The target is a SWIM-type domain-containing protein from Thermus, possibly a single domain of it, and the starting binder is a 125-residue nanobody.

Target: MPLKERLFQTLSKLEKAKALLGKVHPVAGMDGIFVVESEAQPGKRYLVDLEAETCTCPAYAQGKTRPCKHQVAVVLSLWLREKRERAQARTEARAAERPVA

Starting design: QVQLQESGGGLVQAGGSLRLSCAASGHVSSIDIMGWFRQAPGKEREFVGAILWRGSGTSYADSVKDRFTISRDNAKNTVYLEMNNLKPEDTAVYYCAAATELRGTTLSASNFDYWGQGTQVTVSS

In silico complex, binder last:
């Protein structure tokens, strides 16, 4: 597969995952387990297990798309959370280092 | 449809151990999460623990953490609850439950679709 085509597929999957960011929810009490709301079927939810690298959605279950957009959305949501947390820690560290008058 | 049958309950002395089994039948491929709940007389049904049907995730109530272990044998469509260092306060009817689609983000009883009939565990002092 040509480079452009491979990268377009990756970029398209990232765009689909970005649309899911508000629909990713951790399962309380289960580390690394997430529920992702379906865009196509209101009320439908899929279970993502990060450690096993699985999703219960049809695209993943049928082997059509791996990783699926739901898995990418979970990882993207964690990556963005980590970015915010690192930025906040730097702000707090700088505030704590200010000279006392 | 999913059918669940618990077994392995009984009378045990405090400090003892017991292993419960829950055999699933029917449309077992639709199961996402298996859970264990318990209900003592005059009390509400309470969460004990849960395990993913596929994958490795588990969760336990704080009151049983480090004493109870949930495991799974997919070849037998069975989940187990290994209970160690049992206390009189663990006396209850224990229920197996299955969620075929988790409707919430919590492991509350209302999010489990199918239930077994329960098995009695009695811990004597």
């Amino acid at each position: 597969m040509p480079l452009k085509e491979r990268l377009f597929q990756t970029l398209s999957k990232l765009e689909k995952a970005k649309a899911l960011l508000g629909k990713v929810h951790p399962v309380a009490g289960m580390d690394g387990i997430f529920v992702v709301e379906s865009e196509a079927q209101p009320g439908k939810r899929y279970l993502v297990d990060l450690e096993a690298e699985t999703c219960t959605c049809p695209a993943y279950a049928q082997g059509k798309t791996r990783p699926c957009k739901h898995q990418v959305a979970v990882v993207l949501s964690l990556w963005l959370r980590e970015k915010r947390e690192r930025a906040q820690a730097r702000t707090e560290a700088r505030a704590a280092e200010r000279p006392v008058a | 449809q999913v059918q669940l049958q618990e077994s392995g309950g009984g009378l045990v002395q405090a400090g003892g151990s017991l292993r419960l089994s829950c055999a699933a039948s029917g449309h077992v491929s639709s199961i996402d999460i298996m859970g264990w709940f318990r209900q003592a007389p005059g009390k509400e049904r309470e969460f004990v623990g849960a395990i993913l049907w596929r994958g490795s995730g588990t969760s336990y109530a704080d009151s049983v953490k480090d004493r109870f272990t949930i495991s799974r044998d997919n070849a037998k469509n069975t989940v187990y609850l290994e209970m160690n260092n049992l206390k009189p306060e663990d006396t209850a009817v224990y229920y197996c439950a299955a969620a075929t689609e988790l409707r919430g983000t919590t492991l509350s009883a209302s999010n489990f679709d199918y239930w077994g009939q329960g098995t009695q565990v009695t811990v004597s002092s």

Residues are numbered sequentially along each chain, not by an antibody scheme. The structures and the effect of every substitution are predictions, and none has been measured.

The nanobody sits over a few target strands and their adjoining loops. Its I33 in CDR1, L52 and S59 in CDR2, and L107 in CDR3 gather around the target's loop residue M30. The backbone of binder S56 hydrogen-bonds to target D49. From CDR3, L102 rests on target V27, E101 and R103 hydrogen-bond with target R45, and T105 meets target H25 and A28. This design is the current lead at the outset, and each candidate is made from the current lead and compared with it.

## Candidate 1: position 100

T100→V in CDR3 is computed to be neutral. Valine keeps threonine's branched shape but replaces its hydroxyl with a methyl. Neither residue touches the target consistently, which probably explains the indifference. The current lead stays.

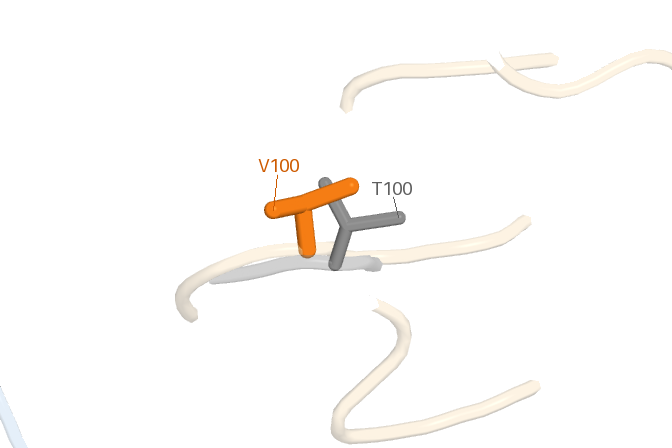
T100→V, with the old side chain gray and the new one orange; target residues, blue in these close-ups, are too distant to appear here. Only one of the repeated predictions is pictured each time, with dashes for its possible hydrogen bonds; the text counts only contacts that most of the models share.

## Candidate 2: position 52

L52→W in CDR2 is computed to be strongly unfavorable. The leucine lies against the target's M30, I33 and D49, whereas the tryptophan variant has no reliable predicted placement. A rigid double ring may be too large for this space.

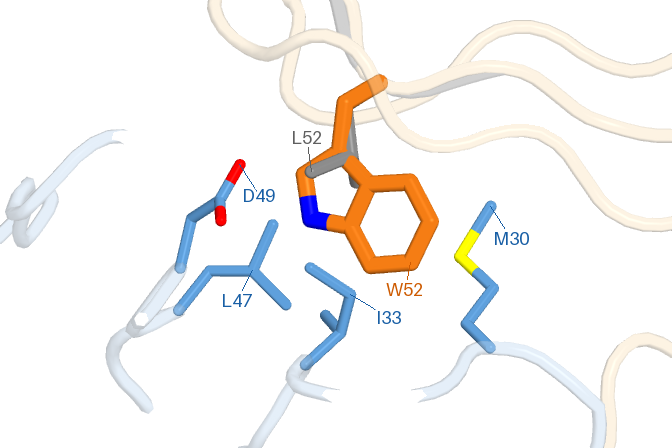
L52→W laid onto the earlier design's pose, with target M30, I33, L47 and D49.

## Candidate 3: position 59

For S59→W in CDR2, the computed effect is unfavorable. Serine hydrogen-bonds to the backbone of target G29 while touching M30. Tryptophan is unlikely to reproduce that short polar link, although the predicted complex is too uncertain to show what it does instead.

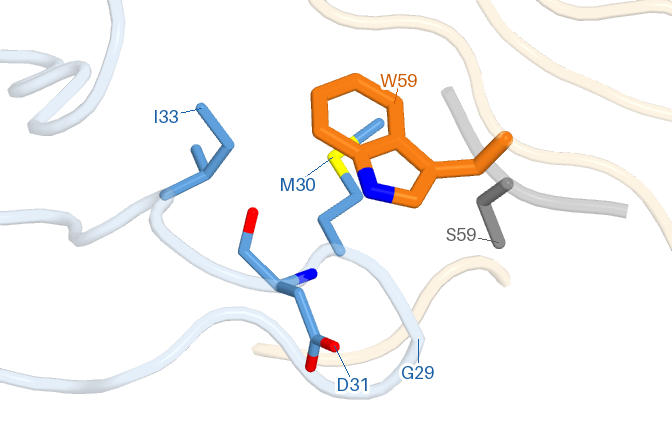
S59→W beside target G29, M30, D31 and I33.

## Candidate 4: position 59

S59→E is computed to be unfavorable, again without a dependable binding arrangement. Glutamate is polar, but it is longer than serine and cannot ordinarily donate a hydrogen bond. Polarity alone seems insufficient beside target G29, so serine stays.

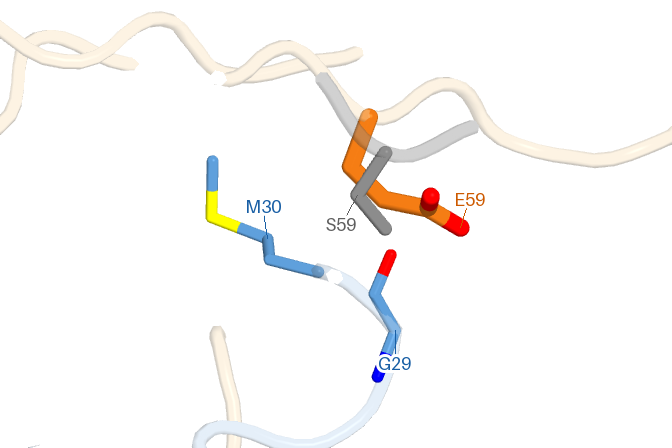
S59→E beside target G29 and M30.

## Candidate 5: position 52

L52→I is computed to be favorable and joins the current lead. Isoleucine keeps the contacts with target M30 and I33 and exchanges D49 for L47, while the backbone of binder R54 gains a hydrogen bond to target T54. The side chain now has wholly nonpolar partners, which plausibly suit it better than a charged aspartate.

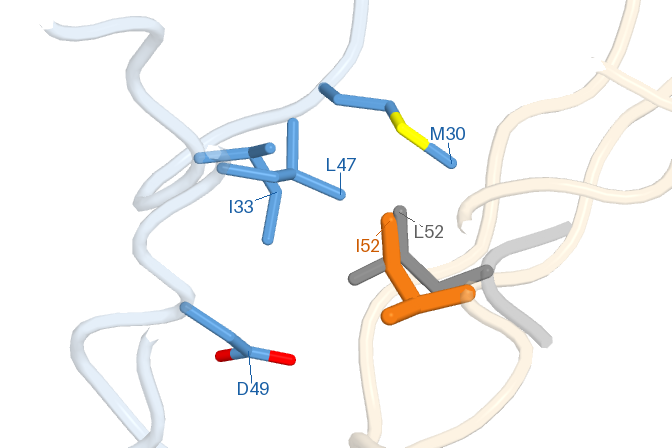
L52→I among target M30, I33, L47 and D49.

## Candidate 6: position 107

In CDR3, L107→M has an unfavorable computed effect. Leucine spans target V27 and M30, but the slimmer, more flexible methionine touches only M30. Nearby, binder L102 gains contacts with target R45 and L47 as E101 loses its hold on K44 and R45. That exchange apparently does not compensate, and leucine is retained.

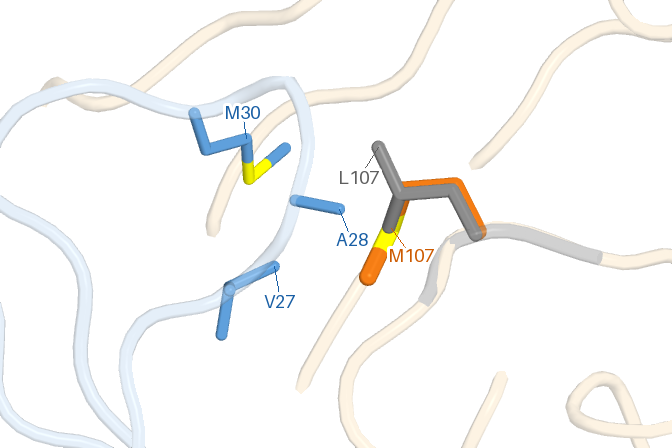
L107→M near target V27, A28 and M30.

## Candidate 7: position 57

G57→V in CDR2 is computed to be favorable. Glycine offers only a backbone hydrogen bond to target D49, whereas valine lies against target M30, I33 and E51. The backbone bonds from binder R54 and S56 also disappear, but S56 now bonds to target E51 and binder D32 reaches target L47. Covering more of the hydrophobic patch probably outweighs the lost bonds. The current lead now carries L52→I + G57→V.

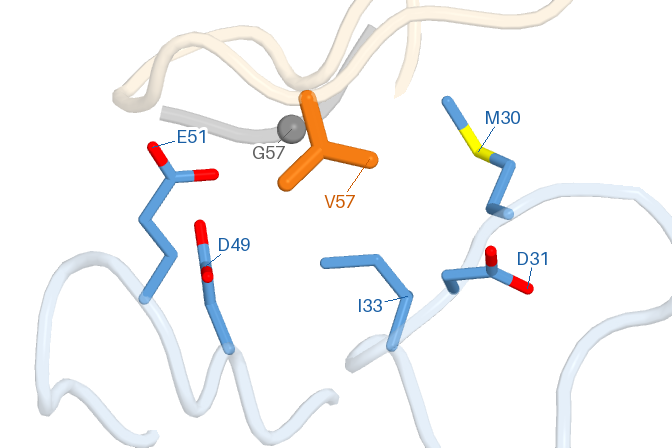
G57→V with target M30, D31, I33, D49 and E51.

## Candidate 8: position 52

With I52→M, the computed outcome is essentially unchanged. Methionine meets the same target residues, M30, I33 and L47, though binder E101 slips off target K44. The site seems to need a medium-sized nonpolar chain more than isoleucine's particular branching. Isoleucine remains in the current lead.

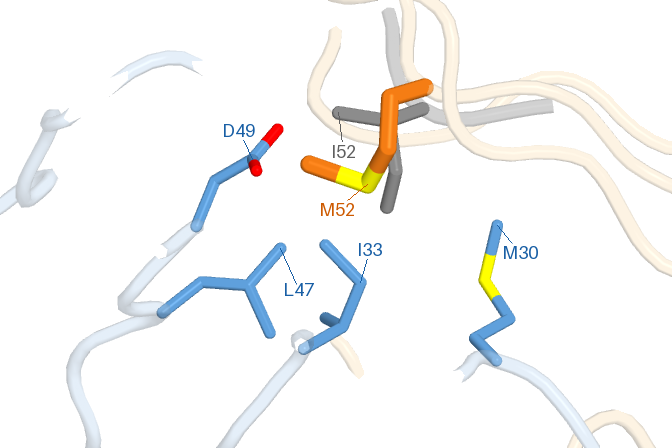
I52→M among target M30, I33, L47 and D49.

## Candidate 9: position 105

T105→S in CDR3 is computed to make little difference. The backbone-to-backbone hydrogen bond with target A28 survives, as it needs no particular side chain. Without threonine's methyl the contact with target H25 goes, and binder I52 also leaves target L47, at no clear cost here. The substitution is not kept.

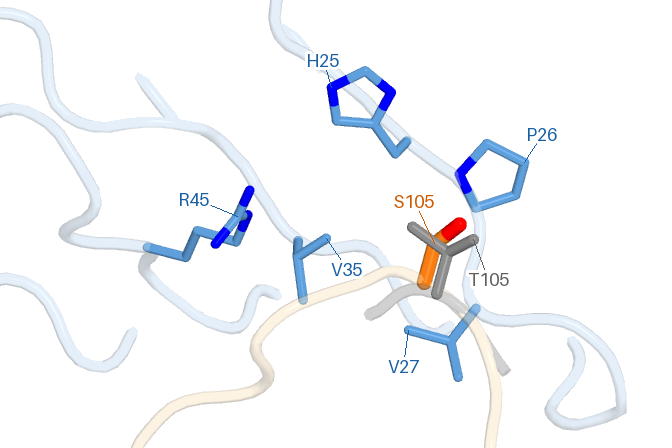
T105→S near target H25, P26, V27, V35 and R45.

## Candidate 10: position 59

S59→R is computed to be highly unfavorable. Arginine lies against target G29 and M30 but lacks serine's hydrogen bond to the G29 backbone. Binder S56 and V57 both lose target E51, suggesting that the long side chain displaces the neighboring part of CDR2.

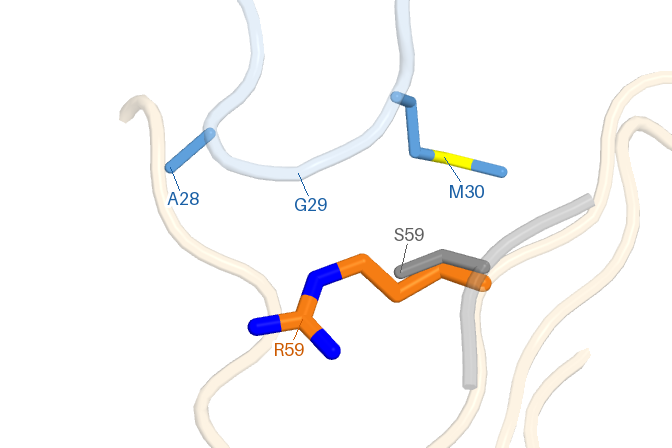
S59→R beside target A28, G29 and M30.

## Candidate 11: position 33

The binder's I33→K in CDR1 comes out unfavorable in the computation. In the current lead this isoleucine rests on target L47, while lysine merely grazes M30. Binder D32 and I52 also lose L47 and E101 loses target K44, though L102 picks up target R45 and Y46. A charged tip is probably a poor partner for this nonpolar surface.

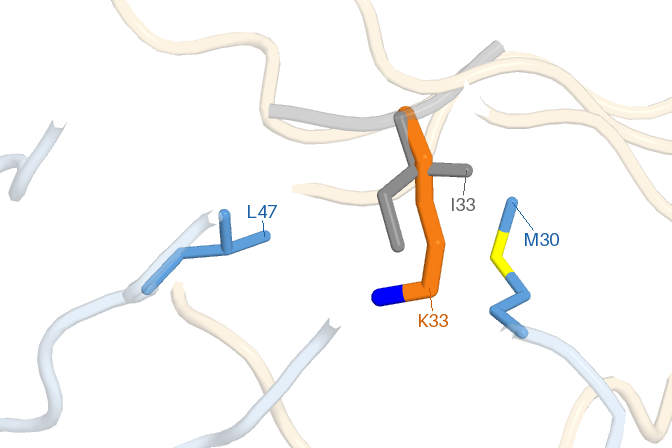
Binder I33→K near target M30 and L47.

## Candidate 12: position 102

L102→F in CDR3 is computed to be favorable. Leucine by now touches target V27 and V35, and phenylalanine keeps both while extending to L47. Binder R103 gains packing against target R45 and a hydrogen bond to the G43 backbone. In exchange, binder D32 leaves L47, and E101 loses its packing on target K44 and its bond to the R45 backbone. The broad ring likely covers the hydrophobic strand surface more fully. The current lead becomes L52→I + G57→V + L102→F.

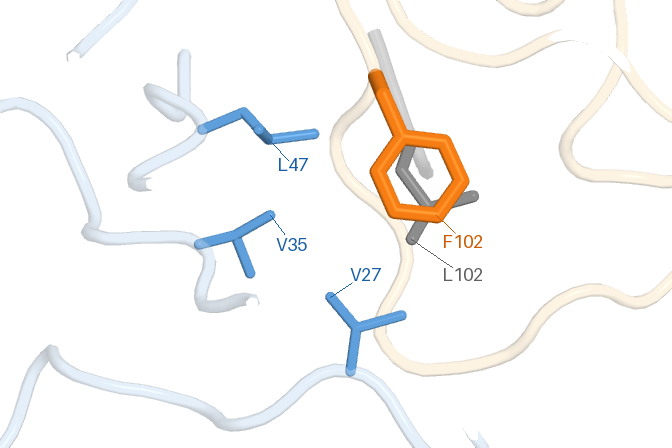
L102→F against target V27, V35 and L47.

## Candidate 13: position 57

V57→F carries a large computed penalty. Valine fits against target M30, I33 and E51, but with phenylalanine the prediction settles on no trustworthy arrangement. Since valine improves on glycine, this space appears to have room for a small hydrophobic group but not a ring.

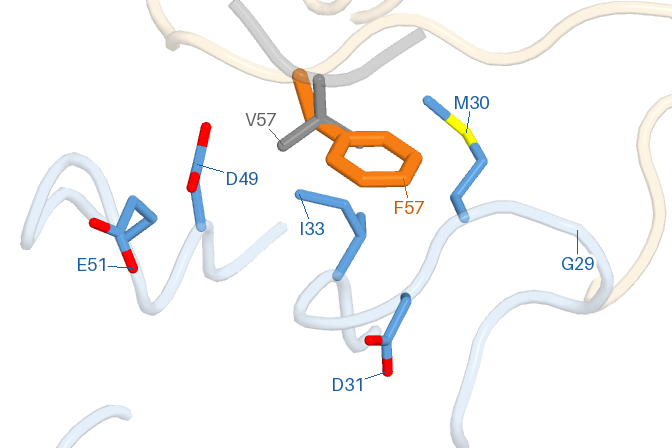
V57→F with target G29, M30, D31, I33, D49 and E51.

## Candidate 14: position 105

T105→S, now made alongside F102, is computed to be unfavorable. As before, serine keeps the backbone bond with target A28 and loses H25. The contacts do not explain why this matters more now, but a neutral result evidently need not carry over to a new background. Threonine stays.

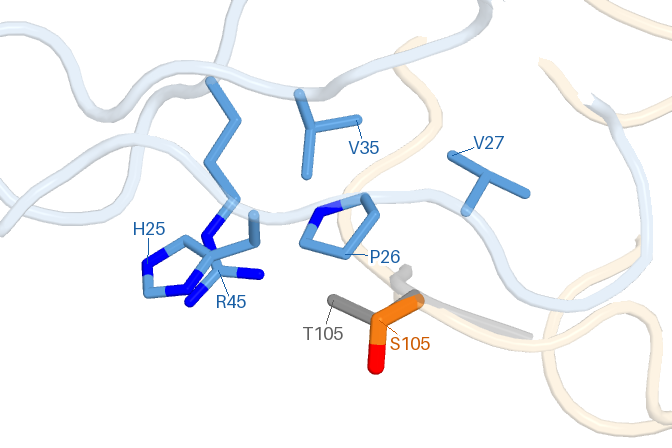
T105→S near target H25, P26, V27, V35 and R45.

## Candidate 15: position 55

For G55→L in CDR2, the computed result is sharply unfavorable. Glycine only brushes target D49, and the leucine variant cannot be placed with confidence. The loop may need a backbone shape that glycine adopts easily, or there may be no room for a side chain.

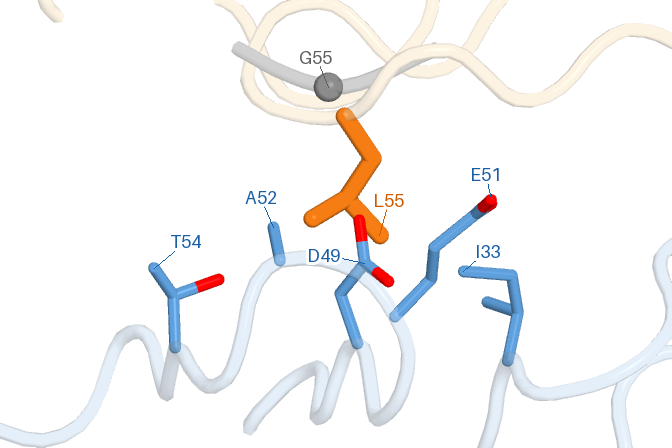
G55→L laid onto the earlier design's pose, with target I33, D49, E51, A52 and T54.

## Candidate 16: position 50

A50→P in CDR2 is computed to be very unfavorable, leaving the binding arrangement uncertain. Alanine makes only glancing contact with target M30, so lost packing explains little. Proline restricts the backbone and removes its amide hydrogen, which may distort the base of CDR2.

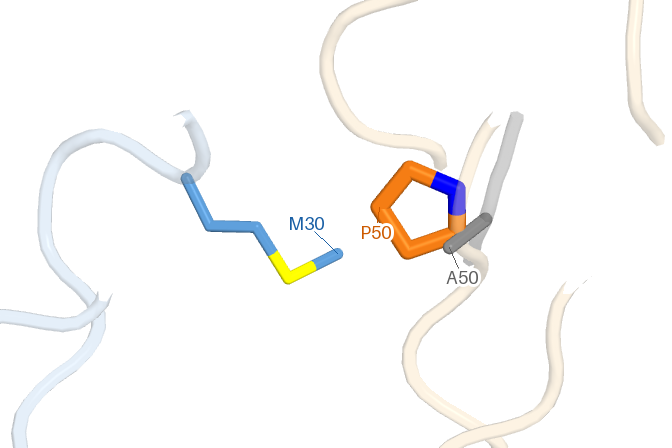
A50→P laid onto the earlier design's pose, with target M30.

## Candidate 17: position 56

S56→I in CDR2 leaves the computed outcome about level. Serine's hydrogen bond to target E51 gives way to packing against the same residue, and binder R103 loses its bond to target G43. The serine's bond therefore looks replaceable, but the current lead is unchanged.

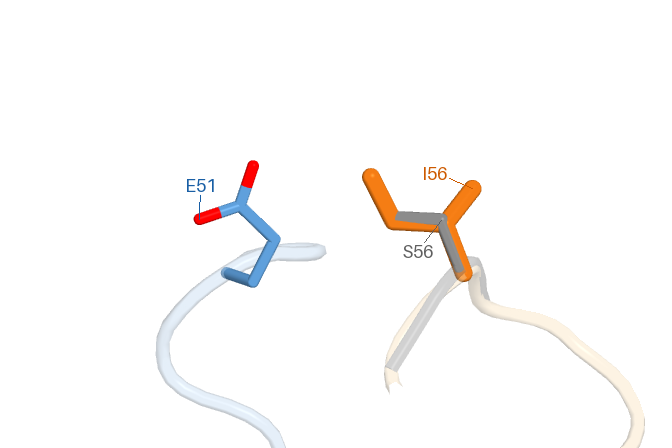
S56→I beside target E51.

## Candidate 18: position 33

The binder's I33→P is computed to be markedly unfavorable. Proline scarcely reaches target L47, where isoleucine packs. Binder V57 also loses target E51, and R103 loses its bond to target G43 and its packing on R45. Both proline and lysine give up packing on L47, and proline may additionally bend CDR1 enough to disturb the other loops.

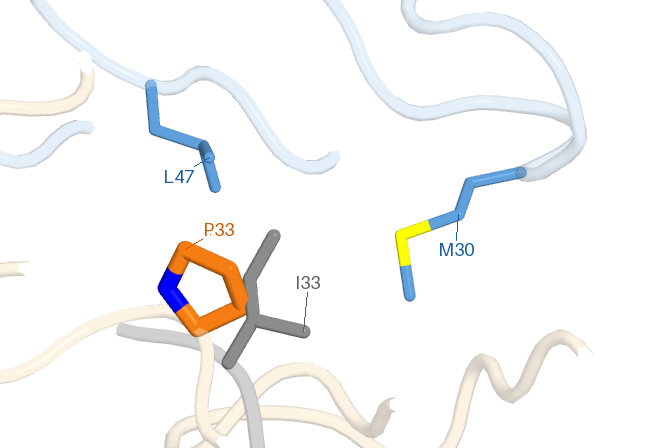
Binder I33→P near target M30 and L47.

## Candidate 19: position 59

S59→K is computed to be unfavorable. Like arginine, lysine touches target G29 and M30 without making serine's hydrogen bond. Binder V57 loses target E51, and F102 loses target L47. Larger residues fare worse here whether aromatic, acidic or basic, which points to serine's small size and well-placed hydroxyl.

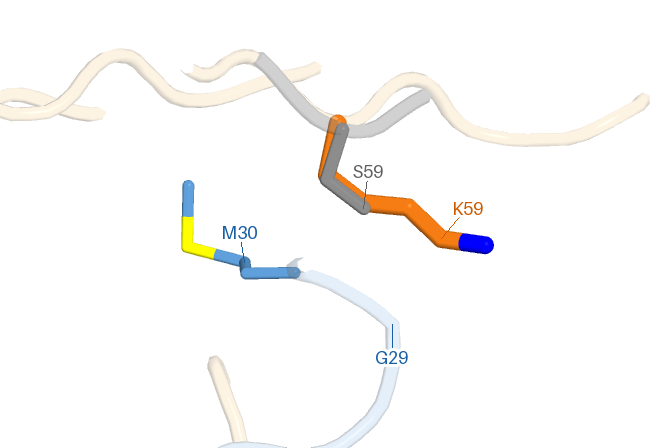
S59→K beside target G29 and M30.

## What the target wants

The best design overall carries L52→I + G57→V + L102→F. It is computed to be far more favorable than the start, and its interface is predicted with confidence.

Final design: QVQLQESGGGLVQAGGSLRLSCAASGHVSSIDIMGWFRQAPGKEREFVGAIIWRGSVTSYADSVKDRFTISRDNAKNTVYLEMNNLKPEDTAVYYCAAATEFRGTTLSASNFDYWGQGTQVTVSS

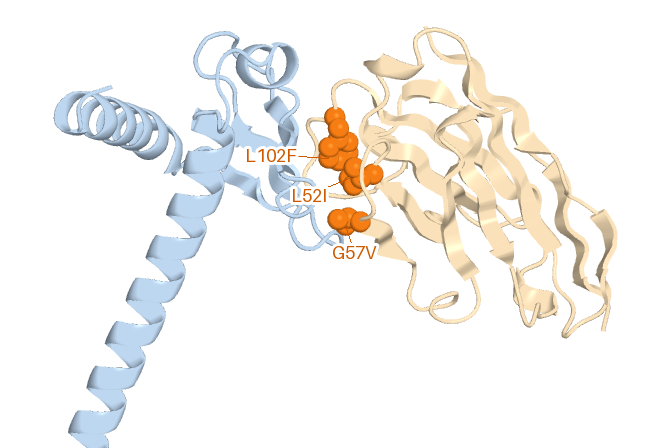
The final complex, with the target pale blue, the binder pale orange and the side chains that differ from the start as orange spheres.

The predictions favor closely fitted hydrophobic coverage of the target's V27, M30, I33, V35 and L47. On the binder, that means isoleucine or methionine at 52 and a compact valine at 57, both against target M30 and I33. It also means phenylalanine at 102 across target V27, V35 and L47, isoleucine at 33 on L47, and leucine at 107 on M30.

Polar contacts surround this patch. Binder S59 bonds to the target's G29 backbone and is preferred over every replacement tried. Binder T105 pairs its backbone with target A28 and touches H25, making it a safer choice than serine. Binder R103 engages target G43 and R45, and E101 forms a salt bridge with target K44, though neither is tested by substitution. Binder positions 56 and 100 tolerate the nonpolar replacements tried.

The predictions disfavor aromatic bulk at binder positions 52 and 57, long side chains at 59, lysine at 33, proline at 33 or 50, and leucine in place of G55. Of the positions where a ring is tried, only 102 is predicted to benefit, while CDR2 fares best with small or medium-sized side chains.